Minibinder variants against a SnoaL-like domain-containing protein

Target, a SnoaL-like domain-containing protein: MLSNDQKNTVLAATTAASQQWQAAFNAGNAALCAAQYEPTATMHARPFGTFTGTTEIQAFWQKLIADGFSDVEYLDPTIEVVDATSAVLTSGWKMNNAQGVIHKELWVLQADGTAKLRVDDFEAMS

Starting binder: MSRAMRALLEYVESGKLDNFKVILKVAVIVYASRGREEVVRRLGKEVRKFRREGEYDIADQVEALAEAFAEETGLLEEFRRYLSQ

All structures and effects on binding described here are computed predictions, not measurements.

1. Q: Leu24, on the binder's second helix, rests against target Phe48 and Ala124. How does Leu24Ile compare with the reference, meaning the best design so far and here the starting binder? A: It scores far below, and no reliable binding pose emerges. Isoleucine is similarly hydrophobic but branches next to the backbone, which may suit this helical site less well. Leu24 stays.

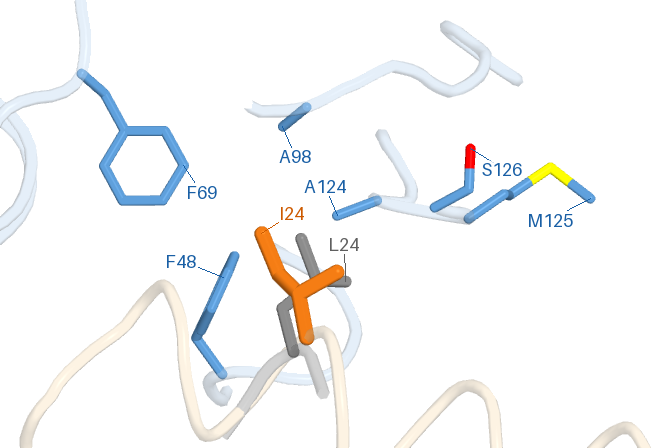
Leu24Ile, with the old side chain in gray, the new one in orange and target residues, including Phe48, Phe69 and Ala124, in blue. Each close-up shows one of several predicted models, with close polar atoms joined by dashes; only those that persist from model to model count as bonds in the text.

2. Q: Binder Lys21, also on the second helix, lies against target Gly68 and Phe69. What does Lys21Ser do? A: The change is predicted to be very harmful and is dropped. The binder cannot be placed with confidence, perhaps because serine lacks the nonpolar surface that lysine's carbon chain offers to the target's Phe69 ring.

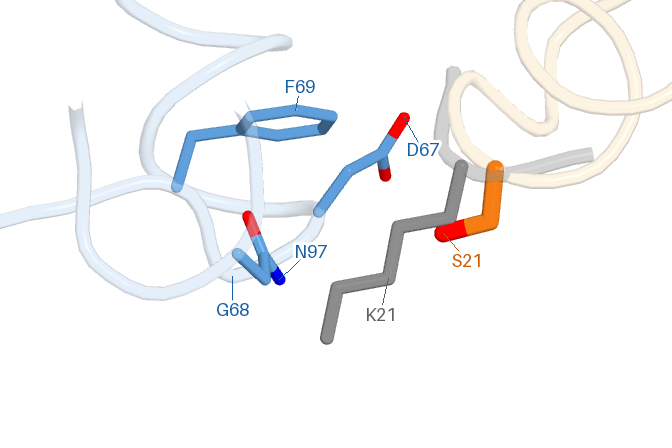
Lys21Ser, shown with target Asp67, Gly68, Phe69 and Asn97.

3. Q: What happens when Leu24Pro replaces the binder leucine that touches target Phe48 and Ala124? A: The variant underperforms badly in silico, so the reference stands. No convincing complex is predicted. Proline cannot donate a backbone hydrogen bond and probably distorts the helix that supplies most of the binder's contacts.

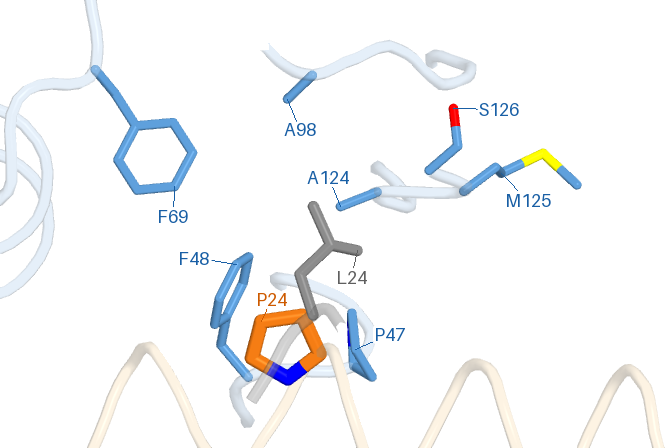
Leu24Pro among target residues including Pro47, Phe48, Phe69 and Ala124.

4. Q: Asp18, in the binder loop before the second helix, makes a backbone hydrogen bond with target Lys63. How does Asp18Glu fare? A: It scores above the starting binder and becomes the reference. Glu18 keeps the same bond and the same charge, so the contacts do not explain the gain. One possibility is that a side chain longer by one carbon lets the loop settle more comfortably.

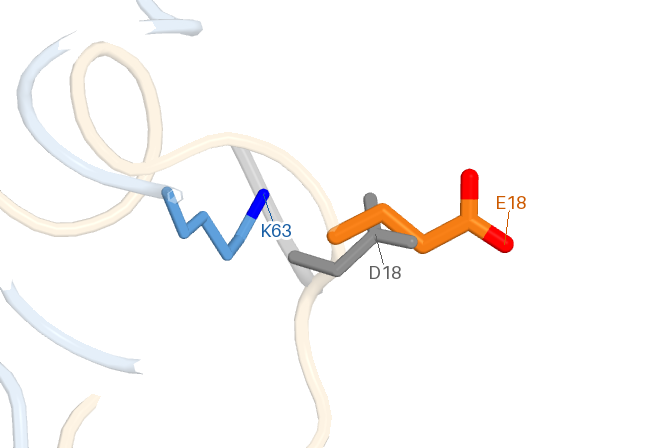
Asp18Glu beside target Lys63.

5. Q: With Glu18 in place, binder Leu24 touches target Phe48, Phe69 and Ala124. What is the effect of Leu24Ile in this setting? A: It is expected to hurt and is not kept. This time the variant has a modelled pose, in which Ile24 reaches the same target residues. The loss therefore seems to lie in the quality of the fit, or in isoleucine's weaker preference for a helix.

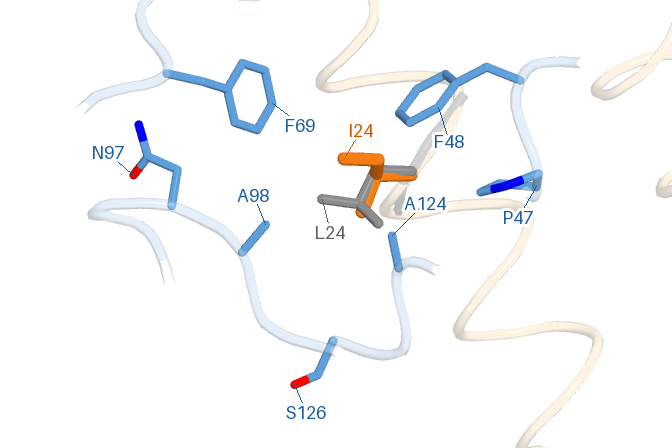
Leu24Ile in the Glu18 binder, with target residues including Phe48, Phe69 and Ala124.

6. Q: Glu18Trp puts a large aromatic group at the binder loop position whose backbone bonds to target Lys63. How does it compare? A: The change is predicted to be harmless but offers no advantage, and Glu18 remains. The backbone bond persists. Since tryptophan does about as well as glutamate, a negative charge appears unnecessary here, even with the target's lysine nearby.

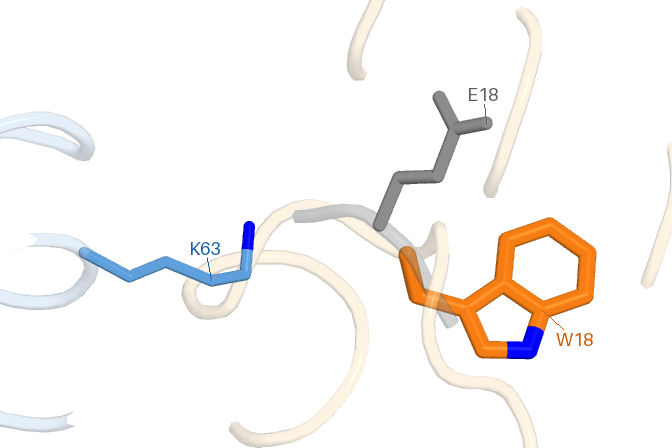
Glu18Trp beside target Lys63.

7. Q: Glu13, on the binder's first helix, leans on target Pro47. What follows from Glu13Tyr? A: The variant scores about level with the reference and is not adopted. Tyr13 still touches target Pro47 and adds a hydrogen bond to its backbone. Binder Leu24 also reaches that proline, and binder Lys25 bonds to the backbone of target Asn97. The new hydrogen bonds may merely replace ones made with water.

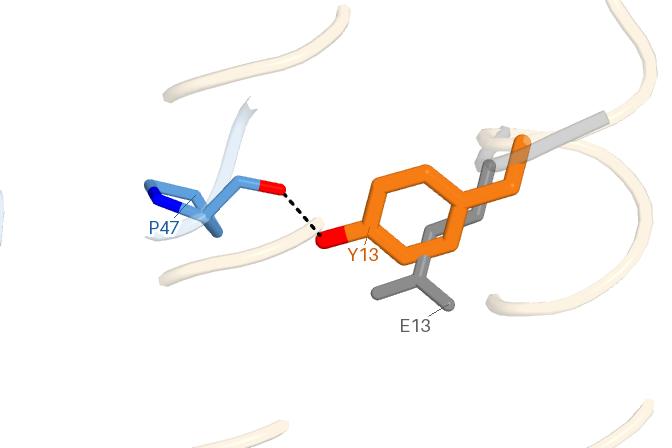
Glu13Tyr next to target Pro47.

8. Q: Binder Glu13 touches target Pro47, binder Glu18 bonds to target Lys63, and binder Ile23 meets target Phe48. Phe20, on the binder's second helix, nestles among target Phe48, Phe60, Lys63, Leu64, Asp67 and Phe69. How does Glu13Thr/Glu18Asp/Phe20Gln/Ile23Thr perform? A: It falls far below the reference in silico and is discarded. No dependable pose is found. Putting polar side chains against a largely hydrophobic patch is a likely cause, although this round cannot assign the loss to any one change.

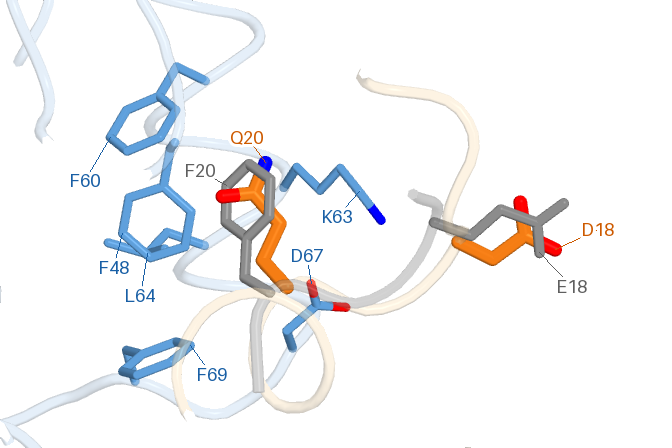
Phe20Gln and Glu18Asp, with target residues including Phe48, Phe60, Lys63 and Phe69.

9. Q: Farther along the binder's second helix, Val28 contacts Met125 and Ser126 on a target strand. What does Val28Ile do? A: It is predicted to be harmful, and valine is retained. Ile28 has the same partners, so the contacts give no clear reason. The extra carbon may crowd a spot with little use for more bulk.

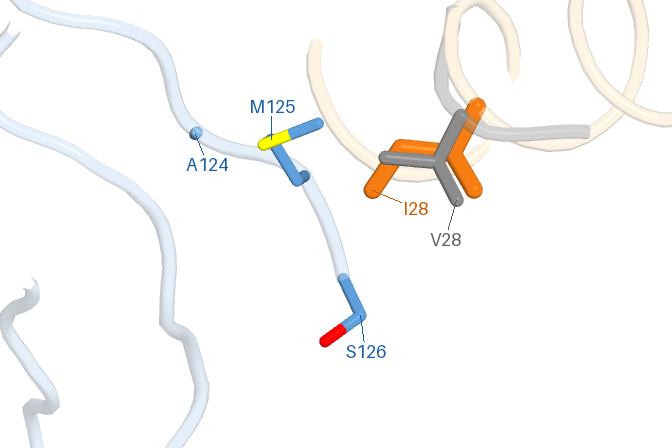
Val28Ile with target Ala124, Met125 and Ser126.

10. Q: Val12, on the binder's first helix, has no consistent contact with the target. How does Val12Phe score? A: Far below the reference, which stays as it is. Phe12 makes no lasting contact either, so the effect is presumably indirect. The large ring might disturb the way the binder's helices fit together.

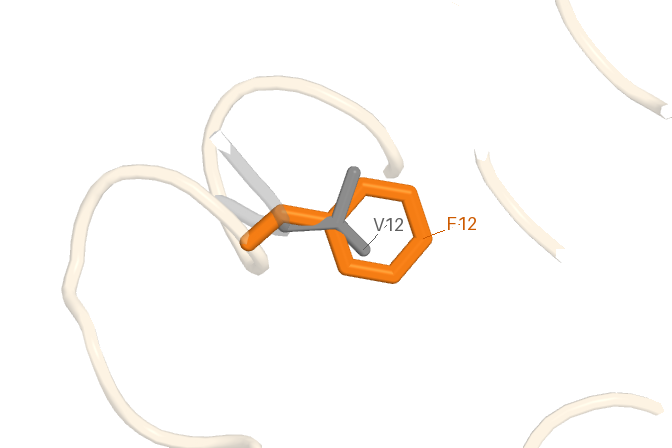
Val12Phe, with no target residue near enough to be drawn.

11. Q: In the binder carrying Glu18, Leu24 sits against target Phe48, Phe69 and Ala124. What comes of Leu24Pro here? A: The change is expected to hurt severely and is set aside. As in round 3, there is no trustworthy pose. The different loop residue apparently cannot offset the strain that proline places on the helix.

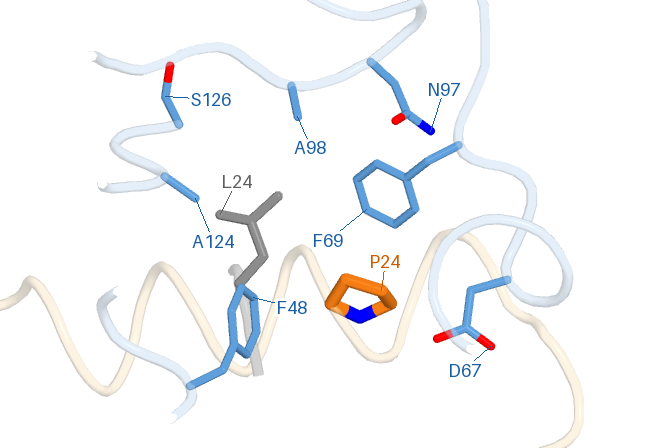
Leu24Pro in the Glu18 binder, with target residues including Phe48, Phe69 and Ala124.

12. Q: Binder Phe20 is surrounded by target Phe48, Phe60, Lys63, Leu64, Asp67 and Phe69, and makes a backbone hydrogen bond with that aspartate. What is the effect of Phe20Tyr? A: The variant outperforms the reference in silico and takes its place. Tyr20 preserves all these contacts. The ring probably fills the same hydrophobic space while the hydroxyl suits its more polar edge, though no added hydrogen bond is seen.

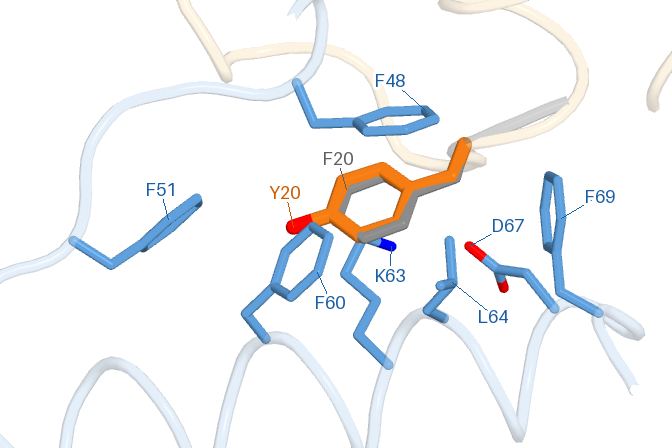
Phe20Tyr among target residues including Phe48, Phe60, Leu64, Asp67 and Phe69.

13. Q: Binder Tyr20 now occupies that site, lined by target Phe48, Phe60, Leu64 and Phe69. How does Tyr20Gln compare? A: It is predicted to be very harmful, so Tyr20 stays. The binder has no well-defined position on the target. Glutamine can form hydrogen bonds but lacks a broad nonpolar face, which suggests that the ring is the main thing phenylalanine and tyrosine provide.

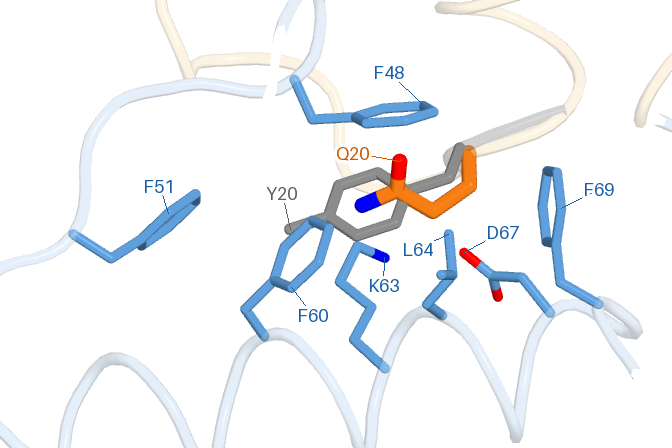
Tyr20Gln, shown with target residues including Phe48, Phe60, Leu64 and Phe69.

14. Q: Lys25 lies on the binder's second helix without a persistent target partner. What does Lys25Ala do? A: It scores far below the reference and is not carried forward. The binder adopts a different pose, in which Ala25 only grazes target Lys63. Lysine's charge may help favor the original orientation, but no lost contact at this position accounts for the result.

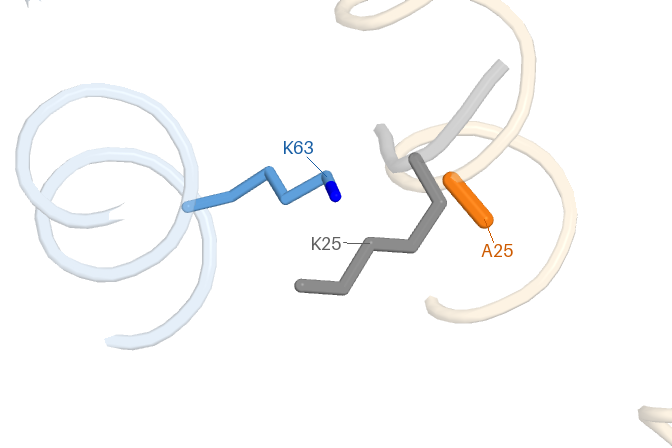
Lys25Ala with target Lys63.

15. Q: Binder Glu13 brushes target Pro47, binder Glu18 bonds to target Lys63, binder Lys21 rests on target Phe69, and binder Leu24 meets target Pro47, Phe48, Phe69 and Ala124. How does Glu13Asp/Glu18Asp/Lys21Gly/Leu24Ile fare? A: It underperforms heavily in silico and is dropped. Asp18 keeps the backbone bond, but Asp13 loses touch with the target and Gly21 hardly reaches target Phe69. Ile24 trades target Pro47 for Ser126, while binder Val12 gains target Phe48 and binder Val28 loses target Met125. Asp18 and Ile24 are each disfavored in earlier single comparisons, and glycine can loosen a helix, so several costs probably add up.

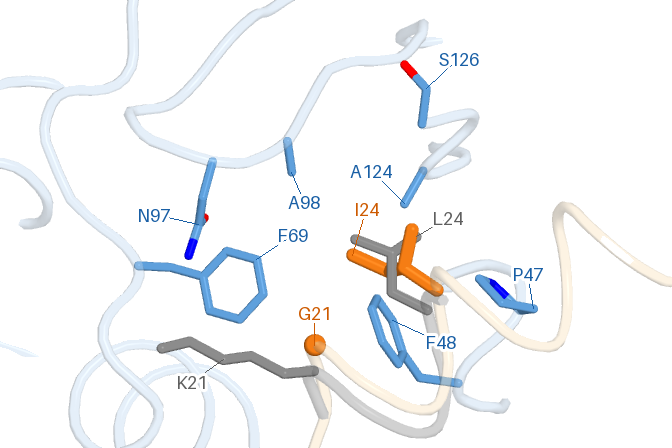
Leu24Ile and Lys21Gly, with target residues including Phe48, Phe69, Ala124 and Ser126.

16. Q: Ile29, on the binder's second helix, makes no regular contact with the target. What is the result of Ile29Val? A: The change is expected to hurt greatly, and the reference is unchanged. No credible pose is obtained. Removing one carbon might weaken packing inside this binder, but the interface contacts offer no explanation.

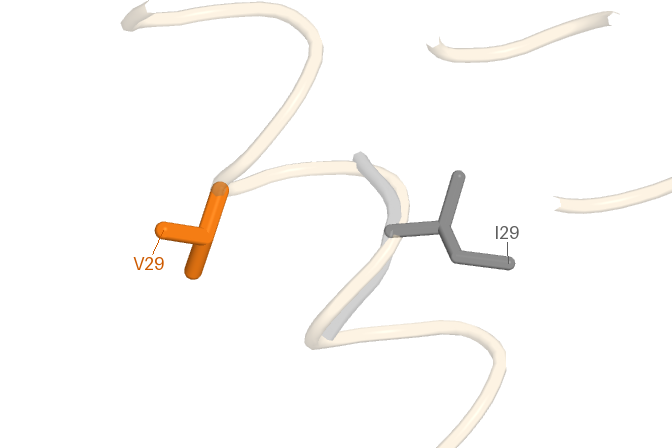
Ile29Val, with no target residue close enough to appear.

17. Q: Asn19 in the binder loop lightly touches target Lys63 and Asp67. Binder Lys21 contacts target Phe69, binder Val28 contacts target Met125 and Ser126, and binder Ile29 has no stable target partner. How does Asn19Ser/Lys21Val/Val28Ser/Ile29Val perform? A: The combination is predicted to be helpful and becomes the reference. Ser19 and Val21 keep their predecessors' contacts, Ser28 retains only target Ser126, and Val29 still lacks a partner. Binder Leu24 now also reaches target Ser126. Val21 may supply nonpolar surface that serine lacks in round 2, and Ser28 may ease crowding, but no change can be credited individually. Ile29Val scores poorly alone, so its effect seems to depend on the surrounding sequence.

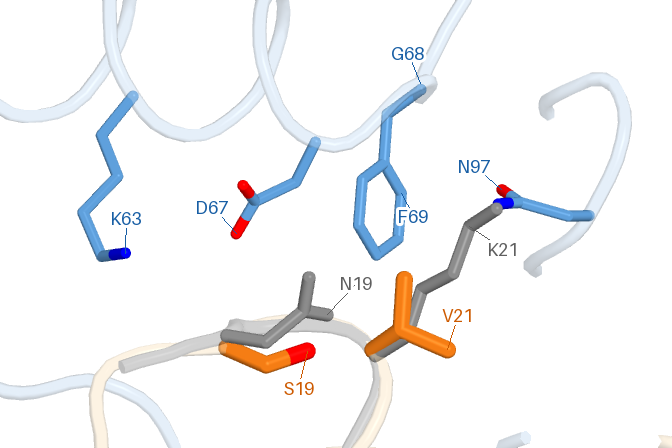
Lys21Val and Asn19Ser, with target residues including Lys63, Asp67 and Phe69.

18. Q: Binder Glu13 touches target Pro47, and binder Tyr20 sits among target Phe48, Phe60, Lys63, Leu64 and Phe69. Binder Ile23 and Leu24 both cover target Pro47 and Phe48, with the leucine extending to target Phe69, Ala124 and Ser126. What does Glu13Leu/Tyr20Trp/Ile23Leu/Leu24Val do? A: It scores far below the reference and is not kept. The complex cannot be modelled with confidence. All the new side chains are hydrophobic, so shape is a plausible problem: tryptophan may be too large and valine too short. Their separate effects are unknown.

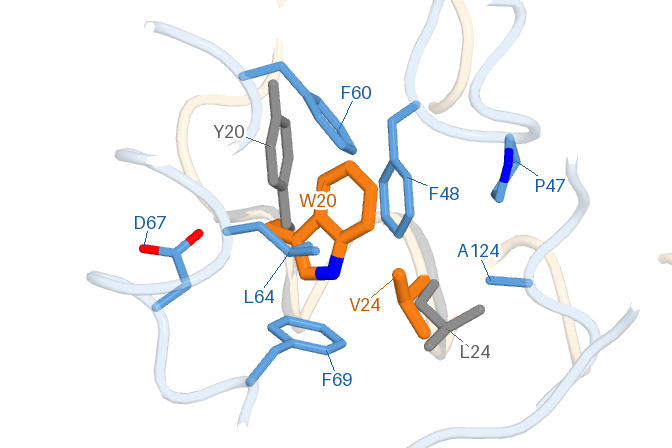
Tyr20Trp and Leu24Val, with target residues including Phe48, Phe60, Phe69 and Ala124.

The best design overall is the variant from round 17, which scores far above the starting binder and has a confidently predicted interface. It carries Asp18Glu/Asn19Ser/Phe20Tyr/Lys21Val/Val28Ser/Ile29Val.

Final binder: MSRAMRALLEYVESGKLESYVVILKVASVVYASRGREEVVRRLGKEVRKFRREGEYDIADQVEALAEAFAEETGLLEEFRRYLSQ

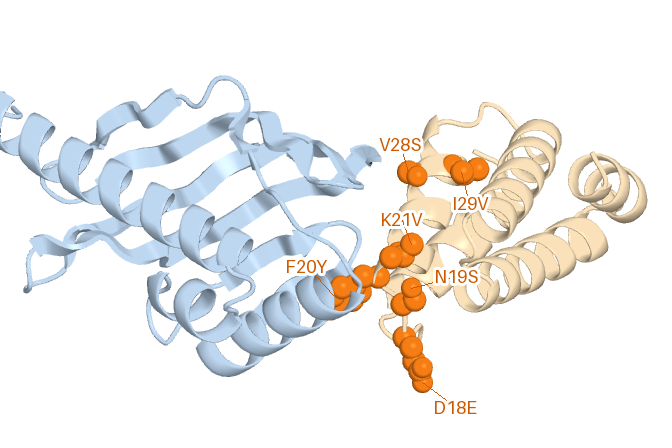
The whole final complex, with the target in pale blue, the binder in pale orange and side chains that differ from the start as orange spheres.

Against this target, the predictions favor an unbroken helix that lays well-fitted hydrophobic side chains across the patch around target Phe48 and Phe69. Binder positions 20 and 24 carry the center of the interface. Position 20 calls for an aromatic ring, with tyrosine ahead of phenylalanine, that also reaches target Phe60 and Leu64. Position 24 favors leucine, which spans from target Pro47 and Phe48 to Phe69, Ala124 and Ser126.

Around them, binder Ile23 and Ala27 cover target Pro47, and binder position 21 appears to need some nonpolar surface, from valine or lysine, against target Phe69. Binder position 18 bonds to target Lys63 through the backbone, with glutamate scoring above aspartate and about level with tryptophan. A small residue seems to suit binder position 28 beside target Ser126, while extra contacts from tyrosine at binder position 13 bring no predicted gain.

In the binder, the predictions argue against glutamine at 20, serine at 21, isoleucine or proline at 24, and isoleucine at 28. Positions without steady target contacts also need care, since Val12Phe, Lys25Ala and Ile29Val are each predicted to be very harmful when made alone.